# Designing a nanobody against a universal stress protein

The target is a universal stress protein from Actinomycetes. The site combines a helix bearing two adjacent leucines, a loop containing an aspartate, and a hydrophobic strand whose backbone is available for hydrogen bonding.

Target sequence: MAVVVGFIPTPVGFDALDTARAQAESRGGPLIVLNVVHSNDEDDPRHASDGDLDAAADRLRGSAVRVDIRQETSDEDISDVLLDTVEKEKAELLVIGLRRERDVARHLLGITPQKLLLSAPCDVLVV

Starting nanobody sequence: DVQLVESGGGLVQPGGSLRLSCAASGFTSSISAMGWFRQAPGKEREFIGAINVASGNTFYAVSVKGRFTISRDNSKNTLYLQMNSLRPEDTAVYYCAALVLRSGVGLYRVYWGQGTLVTVSS

All structures and outcomes here come from a model that predicts structure, so real binding may differ. Residues are numbered sequentially along each chain, not by an antibody convention.

At the start, the binder's third complementarity-determining region (CDR3) runs alongside the target strand from Val124 to Val126, and binder Arg109 meets target Asp123. Side chains from CDR3, CDR2 and the framework cover the target helix from Lys115 to Ser119, including Leu117 and Leu118. Each variant is made from the running best and compared with it.

## CDR3 beside the target helix

Changing binder Ala97 to Ile, at the base of CDR3, gives a poorer predicted binder. Alanine only grazes target Leu118, and the isoleucine variant cannot be placed reliably on the target. The larger side chain may crowd this spot, but there are no dependable new contacts to confirm that.

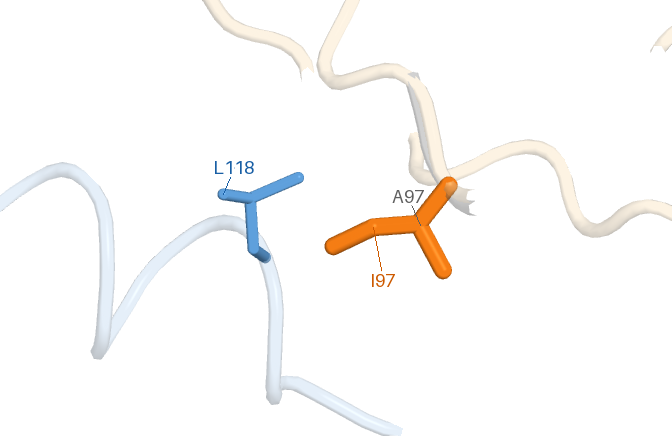
Ala97 to Ile is overlaid on the earlier design's pose beside target Leu118, with the old side chain gray, the new one orange and the target blue. Only one of the repeated predictions is pictured each time, with dashes for its possible hydrogen bonds; the description keeps to bonds found in a majority of the models.

Changing the same Ala97 to Thr gives a better predicted binder, which becomes the running best. Threonine brushes target Leu118 as lightly as alanine does, so the contacts do not explain the gain. Its modest extra volume or its hydroxyl may suit the base of the loop.

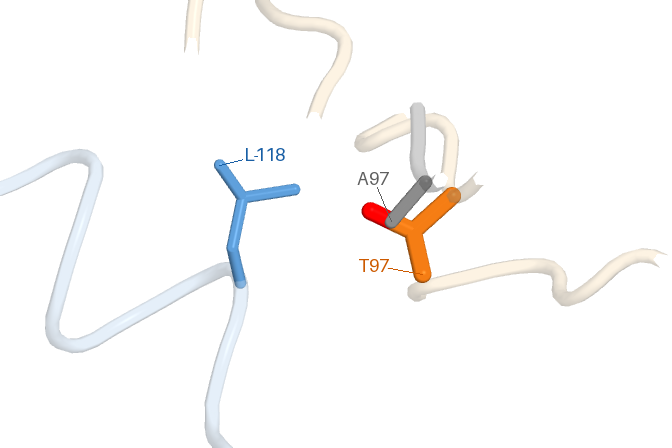
Ala97 to Thr is shown beside target Leu118.

Further along CDR3, the mutation of binder Val110 to Thr is predicted to be helpful and is carried forward. Both side chains rest against target Leu118, but threonine also forms a hydrogen bond to the backbone of target Leu117. Threonine has nearly the shape of valine, with a hydroxyl in place of a methyl, so the likely benefit is a polar bond gained without giving up packing.

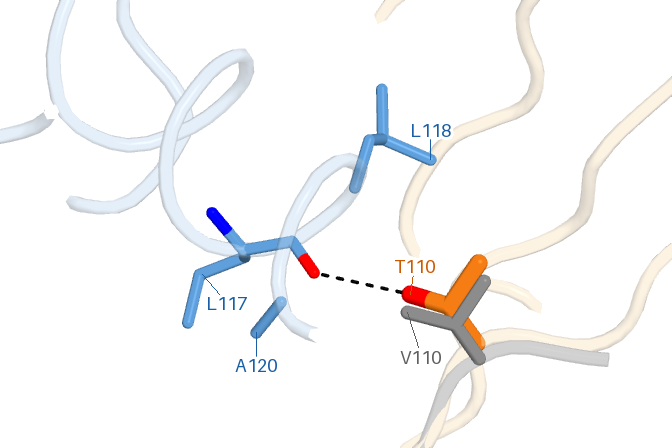
Val110 to Thr is shown with target Leu117, Leu118 and Ala120.

Binder Ala98 to Val, also in CDR3, makes no appreciable predicted difference, and alanine stays. Either residue has only glancing contact with target Leu118. Elsewhere, binder Asn52 and Phe59 gain packing against target Gln114 and Lys115 respectively, while binder Leu107 loses it against target Asp123. The contacts are reshuffled without evident benefit.

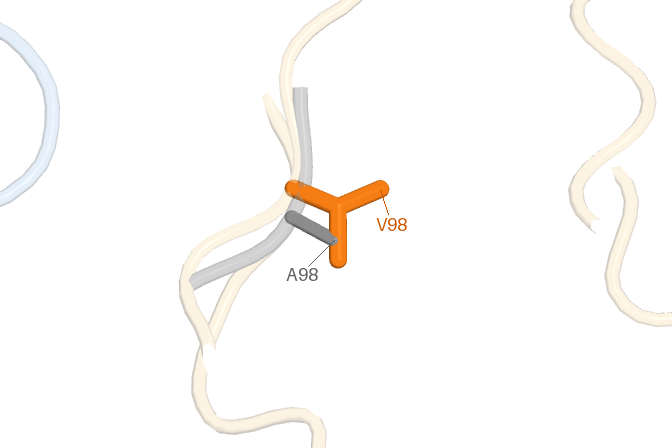
Ala98 to Val is shown with no target residue near enough to draw.

## The CDR loops around the helix

A variant combining binder Ala33 to His in CDR1 with Asn52 to Trp and Phe59 to Asp in CDR2 is a much poorer predicted binder and is dropped. Histidine settles against target Gln114 and Leu118, which alanine only skims, while tryptophan makes as little contact with Gln114 as asparagine does. Phe59, which lies against target Gln114 in the running best, gives way to an aspartate that scarcely reaches target Thr112. Trading aromatic packing for a charge could be costly, but the three effects cannot be separated.

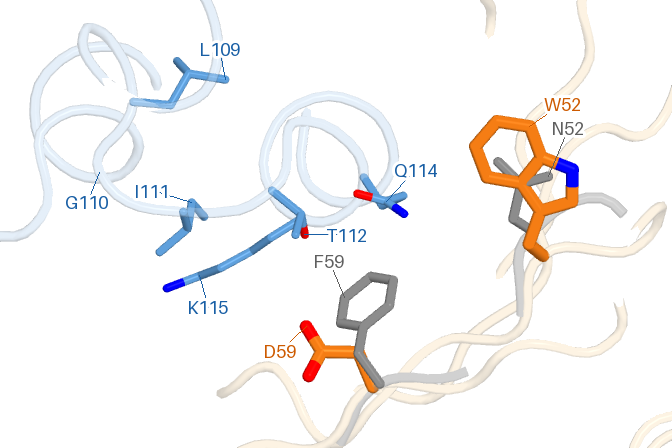
Phe59 to Asp and Asn52 to Trp are shown with target residues including Thr112, Gln114 and Lys115.

In CDR3, binder Leu99 to Ile is predicted to be very harmful, so leucine is retained. Both isomers lie against target Leu117 and Leu118, and those unchanged partners do not account for the loss. Isoleucine branches closer to the backbone, which may spoil the fit or alter the loop. Equal size and similar hydrophobicity do not make residues interchangeable.

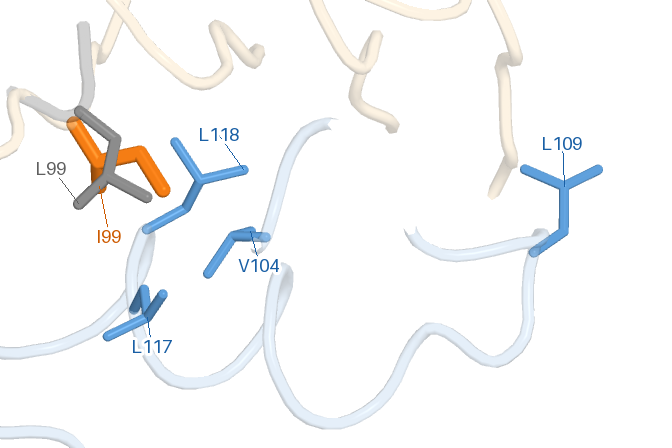
Leu99 to Ile is shown among target Val104, Leu109, Leu117 and Leu118.

## CDR3 toward the target aspartate and strand

Mutating binder Leu101 to Arg is predicted to be harmless, but brings no gain and is not adopted here. The leucine has no persistent contact with the target, while the arginine comes near target Arg99. Like charges repel, though a flexible side chain with access to water may keep that penalty small.

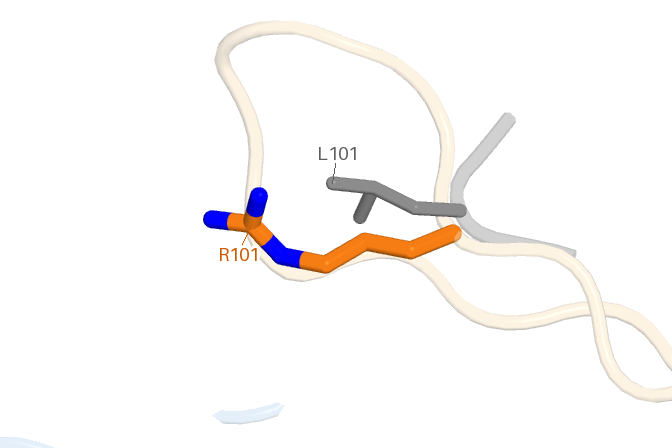
Leu101 to Arg is shown without target residues, none being close enough to draw.

With binder Arg109 changed to Asp, the design is a far poorer predicted binder. Arginine lies against target Asp123 and forms a salt bridge with it, whereas the variant has no trustworthy bound arrangement. Placing a negative charge opposite another plausibly turns attraction into repulsion. Arginine stays.

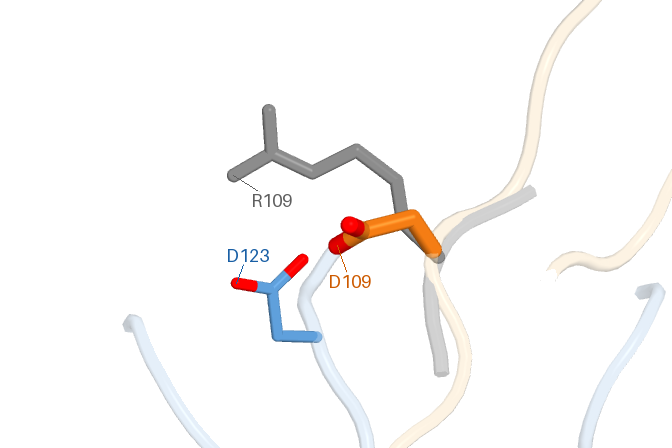
Arg109 to Asp is superimposed on the earlier design's pose beside target Asp123.

Binder Val105 to Phe is predicted to be neutral, leaving the running best unchanged. Valine sits at the fringe of target Leu125 and Val126, and phenylalanine engages them no more closely. The extra hydrophobic surface apparently finds nothing further to cover.

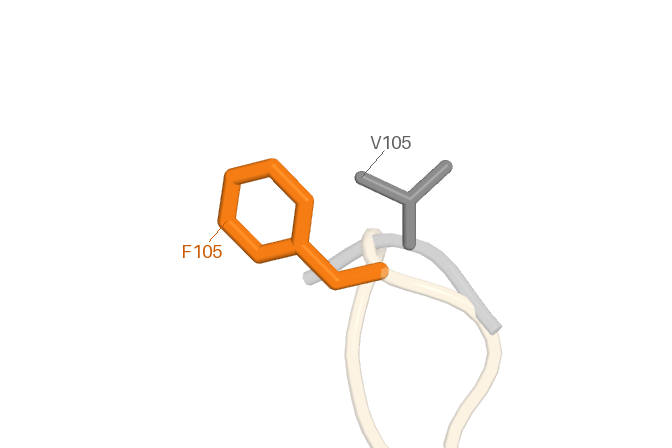
Val105 to Phe is shown with no target residue within drawing range.

## CDR2 and the two sides of CDR3

In CDR2, binder Ala50 to Gly is predicted to be harmless, with no advantage to carry forward. The faint contacts of alanine with target Gln114 and Leu118 disappear, while binder Ala33 and Phe59 gain packing against that leucine. These neighbors may compensate for the missing methyl group.

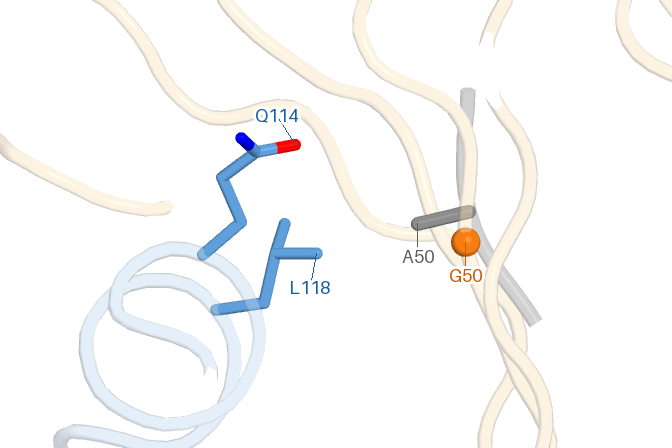
Ala50 to Gly is shown with target Gln114 and Leu118.

The CDR3 mutation Arg109 to Lys is predicted to be strongly harmful and is set aside. Lysine keeps the salt bridge to target Asp123 but lacks arginine's packing against it. Binder Leu107 also loses contact with that aspartate, although the same loss is tolerated with Ala98 to Val. Positive charge alone thus seems insufficient, and the reach and flat guanidinium group of arginine probably matter.

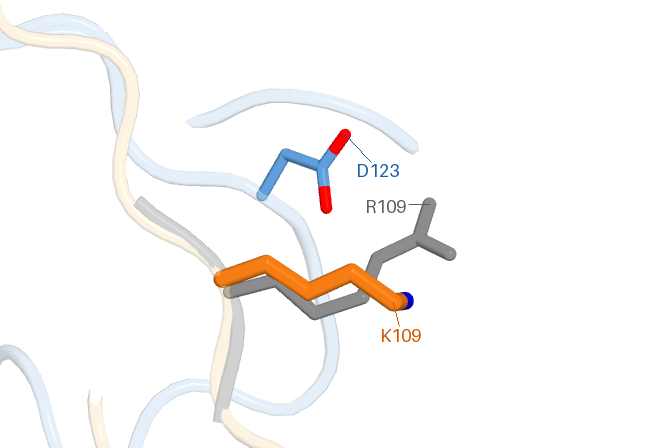
Arg109 to Lys is shown opposite target Asp123.

At the base of CDR3, binder Thr97 to Ile yields a much poorer predicted binder, and threonine remains. Isoleucine presses against target Leu118, which threonine only brushes, and binder Phe59 gains contact with target Lys115. However, binder Thr110 loses its own packing on Leu118. Isoleucine fares worse than both alanine and threonine here, suggesting that its bulk disturbs the neighboring fit.

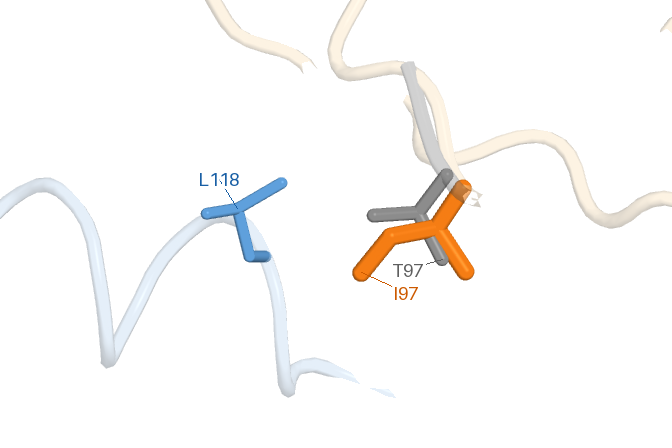
Thr97 to Ile is shown next to target Leu118.

Binder Phe59 to Leu, in CDR2, produces neither a better nor a poorer predicted binder, so phenylalanine is kept. The ring's packing against target Gln114 is replaced by a light touch on target Lys115. An aromatic ring therefore appears dispensable here, at least when the replacement is hydrophobic.

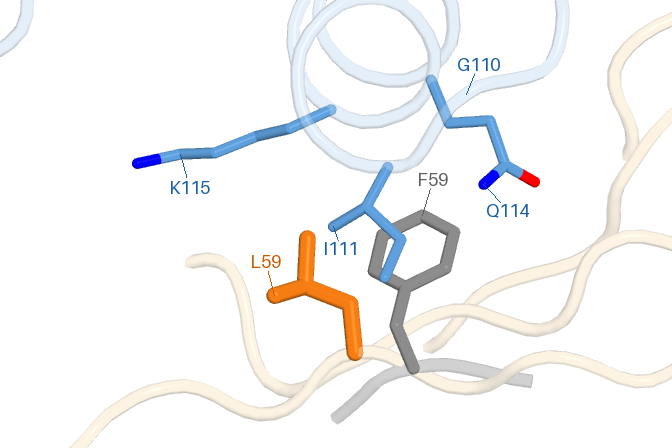
Phe59 to Leu is shown with target Gly110, Ile111, Gln114 and Lys115.

## The rim and center of the interface

Together, binder Ser32 to Ala in CDR1 and Leu101 to Arg and Arg102 to Leu in CDR3 make a better predicted binder, and all three enter the running best. Binder positions 32 and 101 have no lasting target contact before or after. At position 102, a salt bridge to target Asp123 gives way to marginal contact, and binder Leu107 also loses its packing on that aspartate.

These contacts offer no clear reason for the gain. Leu101 to Arg is neutral alone, which points toward the other mutations or the combination, but none can take individual credit.

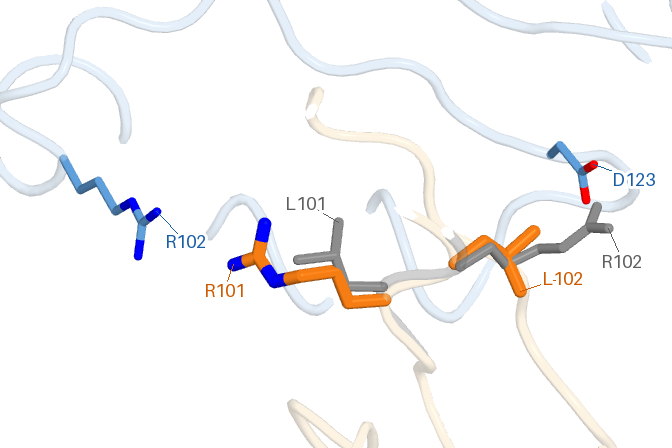
Binder Arg102 to Leu and Leu101 to Arg are shown with the target's own Arg102 and Asp123.

Combining binder Phe59 to Trp in CDR2 with Leu99 to Pro and Tyr108 to Trp in CDR3 is predicted to be very harmful, and none is kept. Position 59 trades packing on target Thr112 and Gln114 for slight contact with Gln114 and Leu118. Proline still meets target Leu117 and Leu118. Trp108 keeps tyrosine's contact with target Leu117 and its backbone hydrogen bond to Val124, but no longer rests on Val126.

Elsewhere, binder Thr97 gains a hydrogen bond to the backbone of target Leu118, binder Trp112 meets target Ser119, and binder Phe47 loses its packing on target Lys115. Proline's constrained backbone or the lost packing could be responsible, but this variant isolates neither.

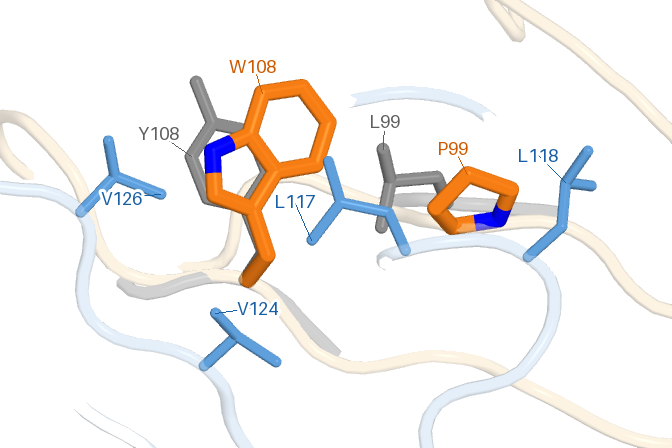
Tyr108 to Trp and Leu99 to Pro are shown with target Leu117, Leu118, Val124 and Val126.

## Around target Asp123

Binder Leu102 to Lys, in CDR3, is predicted to be harmful, so leucine stays. Leucine hardly reaches target Asp123, whereas lysine forms a salt bridge with it, as the earlier arginine does. A positive residue here may compete with binder Arg109 or pull the loop out of position. An added salt bridge need not improve a design.

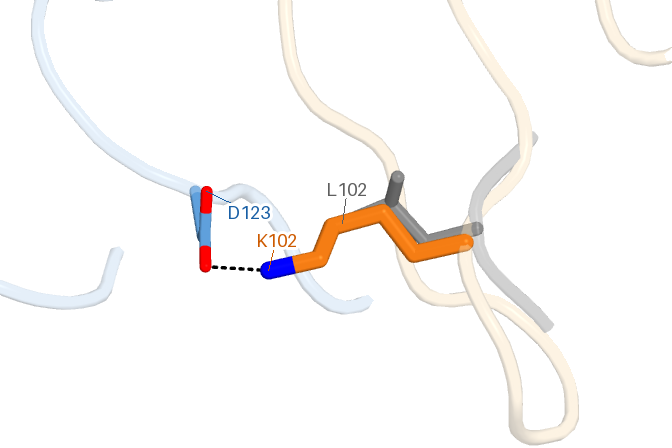
Leu102 to Lys is shown near target Asp123.

Changing binder Arg109 to Gly leaves a far poorer predicted binder, which is not kept. The salt bridge and packing with target Asp123 both vanish, leaving only a trace of contact. Glycine may also loosen CDR3, but the aspartate and lysine variants suggest that losing arginine itself is the main cost.

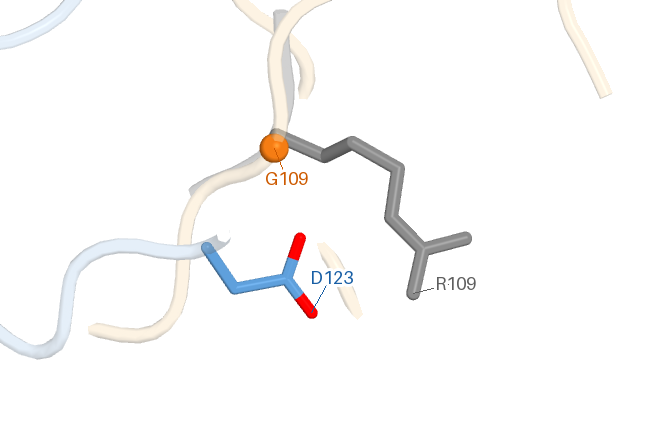
Arg109 to Gly is shown with target Asp123.

## The interface as a whole

The overall best design carries Ser32 to Ala, Ala97 to Thr, Leu101 to Arg, Arg102 to Leu and Val110 to Thr. It is a far better predicted binder than the start, and its interface is modelled with confidence.

Its sequence is: DVQLVESGGGLVQPGGSLRLSCAASGFTSSIAAMGWFRQAPGKEREFIGAINVASGNTFYAVSVKGRFTISRDNSKNTLYLQMNSLRPEDTAVYYCTALVRLSGVGLYRTYWGQGTLVTVSS

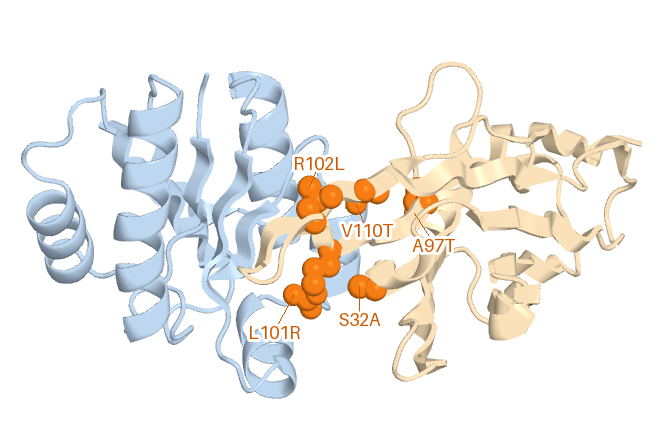
The whole final complex is shown with the target pale blue, the binder pale orange and side chains that differ from the start as orange spheres.

Along the target strand, the predictions favor a CDR3 that pairs backbone to backbone, binder Gly106 with target Val126 and binder Tyr108 with target Val124. Binder Leu107 covers target Leu125, and the tyrosine ring spans target Leu117 and Val126. Target Asp123 is best served by arginine at binder position 109, which supplies both charge and packing.

At the target helix, the favored binder has leucine at 99 against target Leu117 and Leu118, threonine at 110 to combine packing with a hydrogen bond to the backbone, and a compact threonine at 97. Binder Ala33, Phe37, Phe47 and Phe59 complete the surface, with leucine tolerated at 59.

The predictions argue against isoleucine at binder positions 97 and 99, lysine at 102, and replacing Arg109, even with another positive residue. Extra hydrophobic bulk at 98 or 105 brings no expected gain. Above all, they favor a precise side-chain fit around the target's two helix leucines and its aspartate.